Engineer: The target is a bacterial Fido domain-containing protein: MRYLTLQEVLALYHRIIEQSGGSSGIANLGALESALAQPKMTFGGEELYPTIVEKASALSFSLIKNHPFIDGNKRIGHAAMEVFLVLNGFEINATVDEQEQVILQVASGELGRDKFSEWLRSHIVSIADFRDSL

The starting minibinder is: SLEEVRRRLGVSPEVLQRLIDIAKESRFYLAPNPPEDDQDISIDVRKAMFLVRLRSEFDVALFAAGQQPTSHELFQLAIAIAKEKLGVDLIQ

A model of the two together, with the target as the first chain:
Amino acid sequence: MRYLTLQEVLALYHRIIEQSGGSSGIANLGALESALAQPKMTFGGEELYPTIVEKASALSFSLIKNHPFIDGNKRIGHAAMEVFLVLNGFEINATVDEQEQVILQVASGELGRDKFSEWLRSHIVSIADFRDSL
Amino acid sequence: SLEEVRRRLGVSPEVLQRLIDIAKESRFYLAPNPPEDDQDISIDVRKAMFLVRLRSEFDVALFAAGQQPTSHELFQLAIAIAKEKLGVDLIQ
């Protein structure tokens, strides 16, 4: 399992802000560190989020809801999830618009963590299948 | 081959050239972190950032051309263009 480091998330965040605008900055470092720790959390020596889907959705959900940055929390929550999945050989089989709508629903509170994980599970596919095997 | 992917997805040669130009213009995602960050990130993360960026840019470009490919189809285009036009293997 390849996890994103704090440095890597900050690098991604800075590129997102440079590309799409907004105020750059960390509003709450503890909230950021907490969000990055979520995919690795254990309880009683067992992983709280054992699958790639649960890890990716936990990362994204926590970045969006914890509000670690001054601006761009939805954008980094979405992008970090996509990058995390690609690093682990997966991608989201949904249009950009569909993904953005789900991210908005998470941010508004309309979509909770379990339903977000369920959505991701139903859309995740392997990148290794570069061609249709027909 | 990129030509096989283009034909299978119904992408015109003119639209394909636009996607190639987008990929060339987006190469900065493969670059190291800016100097003020004082640290570099690994090439696997930079490739993932690049792939995710191309997927988004291609979605916009193909929508403008009247298409709505899936994320998987967009990734196939991005991987094929990067390999054949930029000499970059985005996926092992």

Where do they meet?

Analyst: Binder helix 3 lies across the target's helices, covering L12, V83, V86 and L87 and reaching V96. Binder helix 2 meets target R15 and Q19, while helix 4 sits by the target strand carrying E91 and I92. Every structure and outcome here is a computed prediction, not a laboratory measurement.

Engineer: Is D59L worth pursuing for binding?

Analyst: No, it is predicted to bind far worse. In binder helix 3, D59 hydrogen-bonds to the backbone of target V96. Leucine still rests against V96 but cannot make that bond, which may explain the loss. The starting design remains the parent.

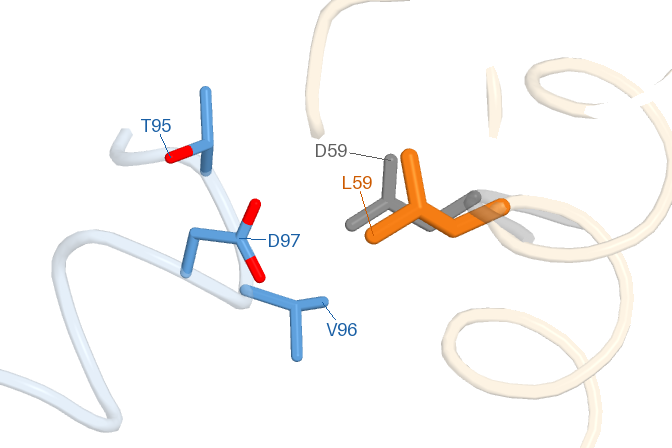
D59L beside target T95, V96 and D97, with the old side chain gray, the new one orange and target residues blue. Each close-up shows one of several predicted models, with close polar atoms joined by dashes; the description keeps to bonds found in a majority of the models.

Engineer: How do you rate I41V+S42P?

Analyst: Beneficial, by the prediction, and it becomes the parent. In the loop before binder helix 3, the smaller V41 leaves target E8 and only grazes A11. P42 gives up serine's hydrogen bond to target R2 and settles against E8. Proline may also stiffen the loop, but neither edit can be credited alone.

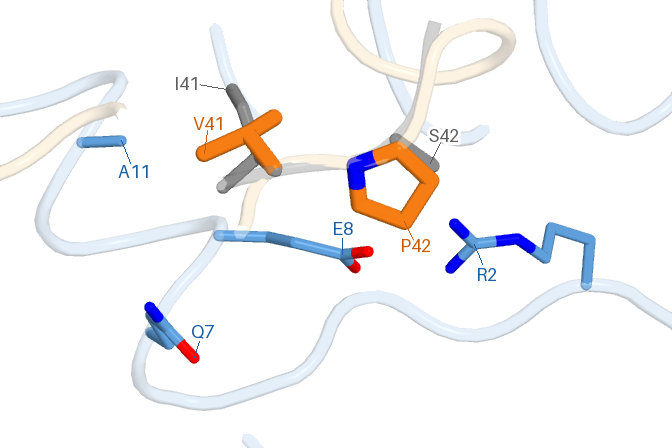
I41V+S42P near target R2, Q7, E8 and A11.

Engineer: Does F63K+F75S weaken or strengthen the association?

Analyst: It strengthens the modelled association, and both edits carry forward. In binder helix 3, F63 has no steady partner, whereas K63 forms a salt bridge with target D97. In helix 4, S75 replaces phenylalanine's packing against target V86 and E91 with a hydrogen bond to E91, which binder R55 and H72 now engage too. Together, the polar replacements plausibly suit this acidic surface better.

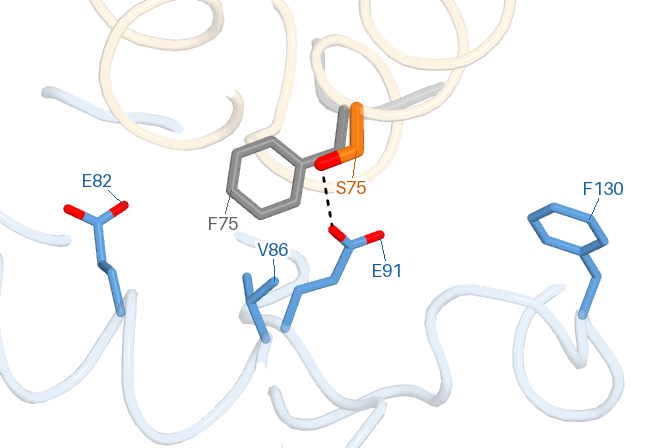
F75S among target E82, V86, E91 and F130.

Engineer: Is V45Q+L74V worth pursuing?

Analyst: No, predicted binding is worse, so the parent stays. V45 in binder helix 3 lies against target E8 and L87. Glutamine adds a hydrogen bond to the E8 backbone but loses L87. In helix 4, V74 loses leucine's light touch on target V96. Reduced hydrophobic contact is a likely cost, though either edit could be responsible.

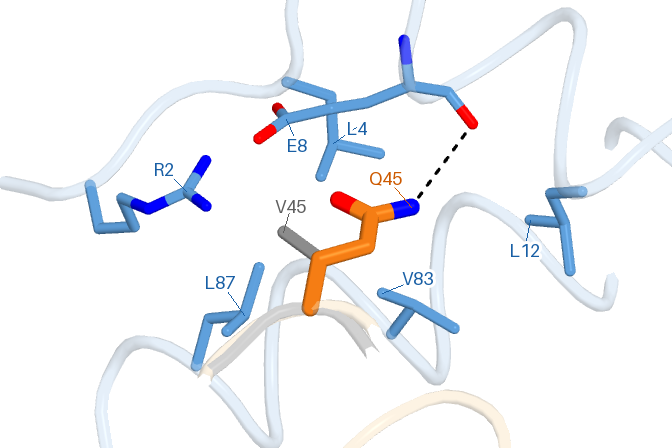
V45Q among target E8, L12, V83 and L87.

Engineer: Rate Q39S for binding.

Analyst: Neutral, the prediction suggests. Binder loop residue Q39 only brushes target Q7, L10 and A11, and serine makes no steady contact. Those glancing contacts appear dispensable, and the parent is unchanged.

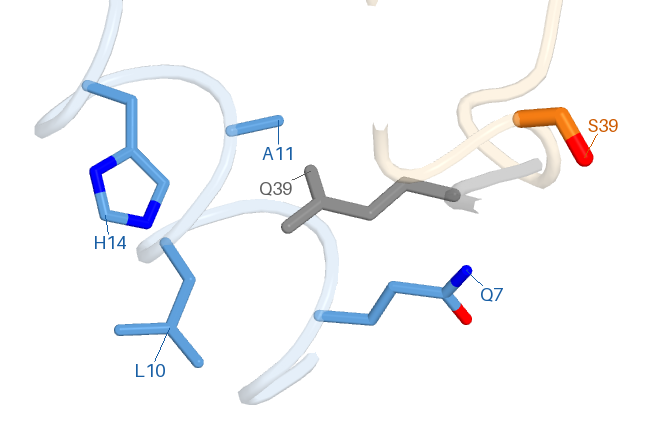
Q39S near target Q7, L10, A11 and H14.

Engineer: Does K63R+Q76F weaken or strengthen binding?

Analyst: Neither, as modelled. Binder R63 keeps the positive charge but only skims target D97, losing the salt bridge. In helix 4, Q76 rests on target F130, and phenylalanine extends that contact to A128, D129 and S133. A loss and a gain may cancel. Neither edit is kept.

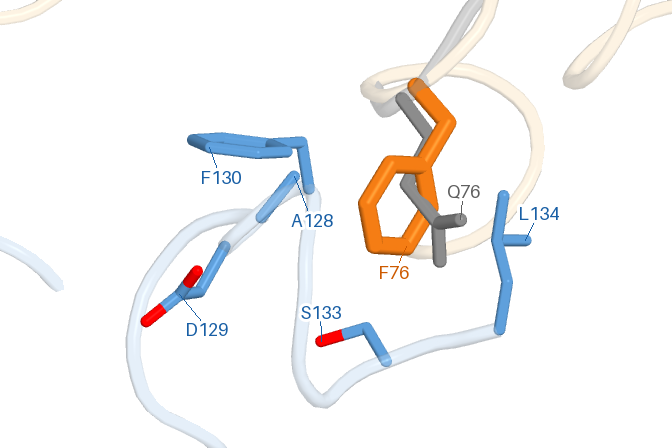
Q76F beside target A128, D129, F130 and S133.

Engineer: Is D38L worth pursuing?

Analyst: Yes, it is predicted to bind better and becomes the parent. Binder loop residue D38 has no steady target contact, and leucine only lightly meets target A11 and R15. However, binder D37 gains a salt bridge with R15, and binder F28 now leans on that arginine. The benefit may be indirect, through how the loop settles.

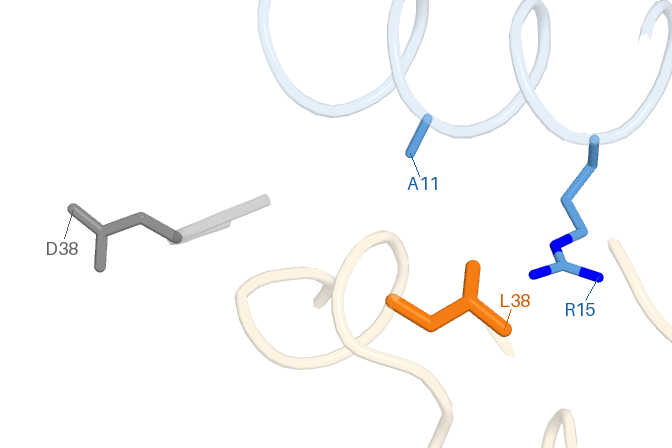
D38L near target A11 and R15, with the old binder superimposed on the new pose.

Engineer: How do you rate R55N+H72K?

Analyst: Most likely neutral for predicted binding, so the parent stands. In binder helix 3, N55 loses arginine's salt bridges to target E82 and E91. In helix 4, K72 trades histidine's hydrogen bond to E91 for a backbone-to-backbone bond with target I92, and reaches F130. The new contacts may offset the lost ones.

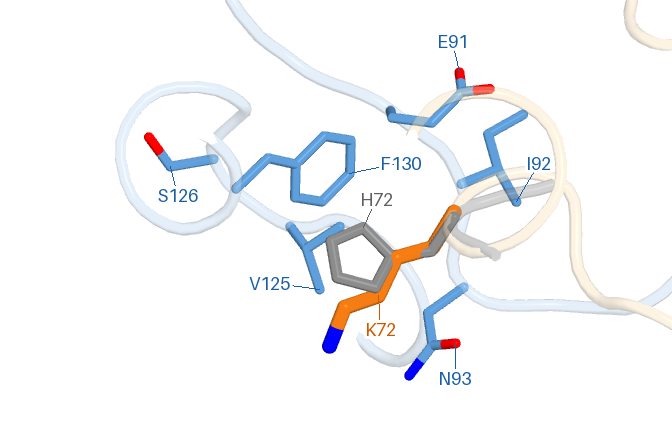
H72K among target E91, I92, N93, V125 and F130.

Engineer: Does D44V+T70L weaken or strengthen the association?

Analyst: It is predicted to do neither, and is set aside. In binder helix 3, V44 keeps contact with target L87 but loses aspartate's salt bridge to R2. In the loop before helix 4, L70 exchanges threonine's hydrogen bond to target N93 for packing along N93, A94 and T95. Neither polar link looks essential in this combination.

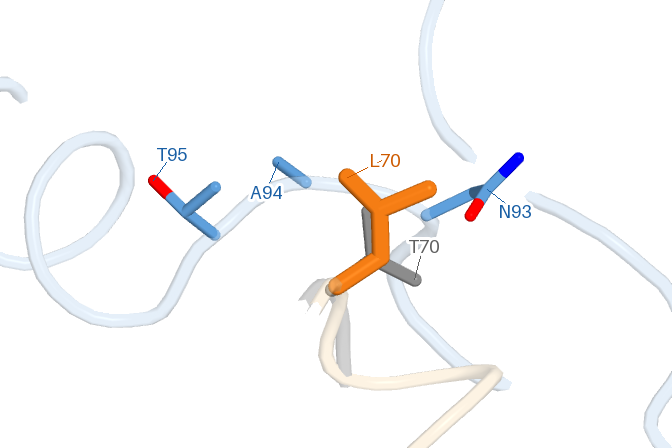
T70L beside target N93, A94 and T95.

Engineer: Is S71T+I91L worth pursuing?

Analyst: Not for binding, which is expected to match the parent's. In binder helix 4, T71 retains serine's hydroxyl and its hydrogen bonds with target A94 and Q99, adding one to the I92 backbone without evident benefit. At the binder's tail, leucine rests on target I127 as isoleucine does. The parent stays.

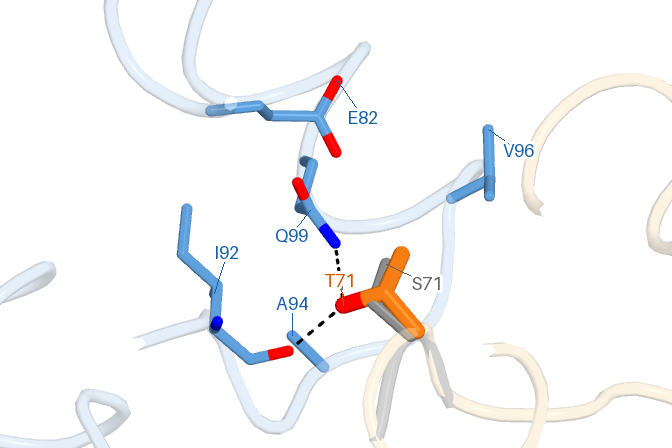
S71T near target I92, A94 and Q99.

Engineer: Rate I79F for binding.

Analyst: Neutral, as computed, and not carried forward. I79 in binder helix 4 contacts target F130, while phenylalanine contacts I127 instead. Swapping one hydrophobic partner for another appears to be an even trade.

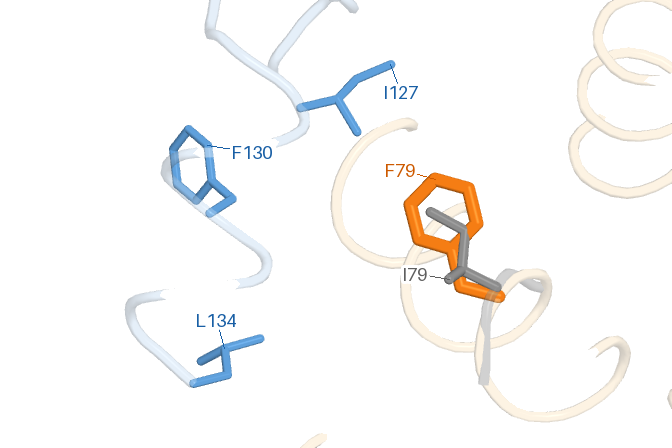
I79F beside target I127, F130 and L134.

Engineer: Does P42Y+P69N weaken or strengthen binding?

Analyst: It greatly weakens predicted binding, so the parent stands. Binder P42 sits against target E8, whereas tyrosine only grazes E8 and R2. Binder position 69 brushes target T95 and V96 with either residue. These modest contact changes hardly explain the drop. Both edits remove loop prolines, so lost rigidity is plausible, but their effects cannot be separated.

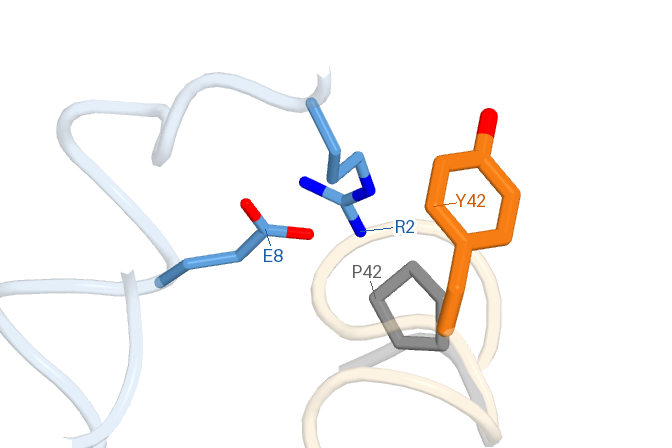
P42Y near target R2 and E8.

Engineer: Is L51I worth pursuing?

Analyst: Not for binding; the prediction is about the same, and leucine stays. In binder helix 3, isoleucine makes lighter contact with target V86, while binder V45 picks up target L4. The patch seems to tolerate this change of hydrophobic shape.

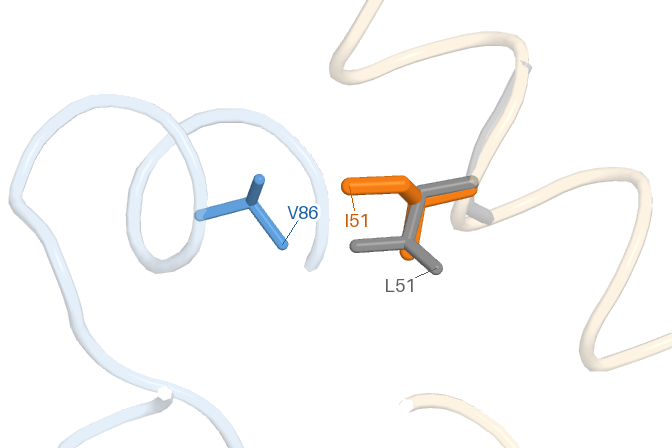
L51I beside target V86.

Engineer: How do you rate R55Q+I91Q?

Analyst: Neutral in the prediction, leaving the parent in place. Binder Q55 only skims target E82 and E91, where arginine forms salt bridges, and binder Q91 loosens the contact with target I127. Binder H72 gains a backbone hydrogen bond with target I92. That may compensate, or the lost contacts may contribute little.

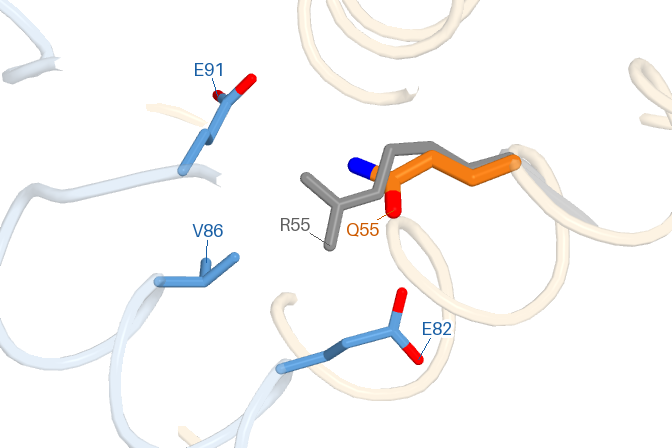
R55Q near target E82, V86 and E91.

Engineer: Does D44V alone weaken or strengthen the association?

Analyst: Neither, as modelled, and it is not kept. The salt bridge to target R2 disappears again, and valine makes only faint contact with target L87. With no accompanying edit, this is more direct evidence that the bridge is dispensable, although other contacts shift too.

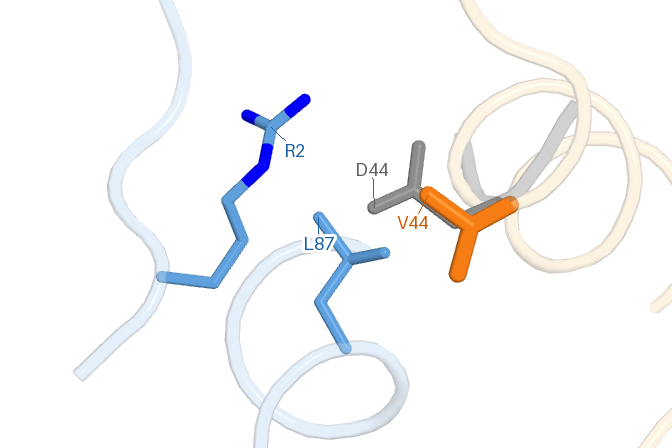
D44V beside target R2 and L87.

Engineer: Is R55L+L74Q worth pursuing?

Analyst: Not for binding, which is predicted to stay level, so the parent remains. Binder L55 loses the salt bridges to target E82 and E91, and Q74 brushes target V96 much as leucine does. The backbone bond between binder H72 and target I92 reappears, again a possible compensation.

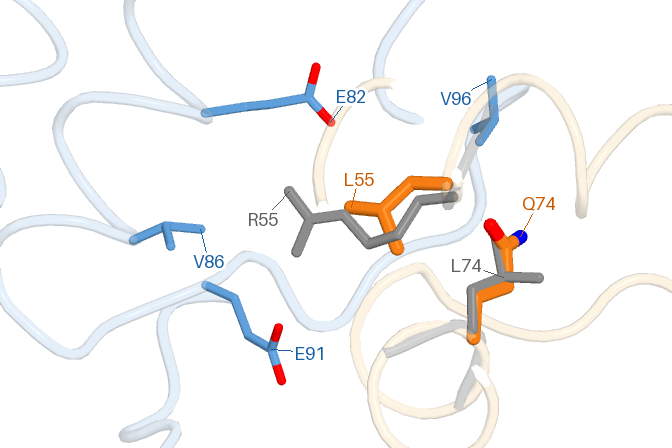
R55L+L74Q among target E82, V86, E91 and V96.

Engineer: Which design is best overall?

Analyst: The one carrying D38L+I41V+S42P+F63K+F75S. It is predicted to bind far better than the start, with a confidently modelled interface: SLEEVRRRLGVSPEVLQRLIDIAKESRFYLAPNPPEDLQDVPIDVRKAMFLVRLRSEFDVALKAAGQQPTSHELSQLAIAIAKEKLGVDLIQ

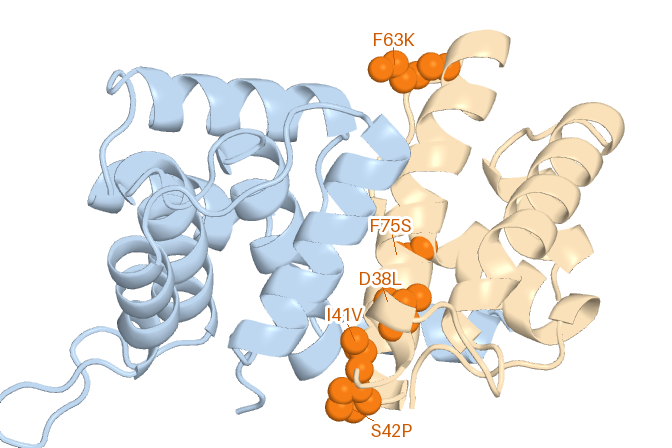
The whole final complex, with the target pale blue, the binder pale orange and side chains that differ from the start as orange spheres.

Engineer: What does this target want from a binder?

Analyst: The predictions favor a hydrophobic face on helix 3, with binder V45, A48, M49, L51 and V52 covering target L12, V83, V86 and L87. Beside it, they favor polar partners: binder K63 for target D97, S75 for target E91, and serine or threonine at 71 for target Q99. In the loop before helix 3, they favor L38, which comes with binder D37 and F28 engaging target R15, and the V41 and P42 pair. Among the gains, only D38L is isolated; the other assignments rest on paired edits or contacts.

Salt bridges from binder positions 44 and 55 appear replaceable, and aromatic residues at 76 or 79 bring no net gain in these designs. The predictions favor keeping aspartate over leucine at 59, beside target V96. They also argue against V45Q+L74V, which thins the hydrophobic contact, and against removing the loop prolines at 42 and 69 together.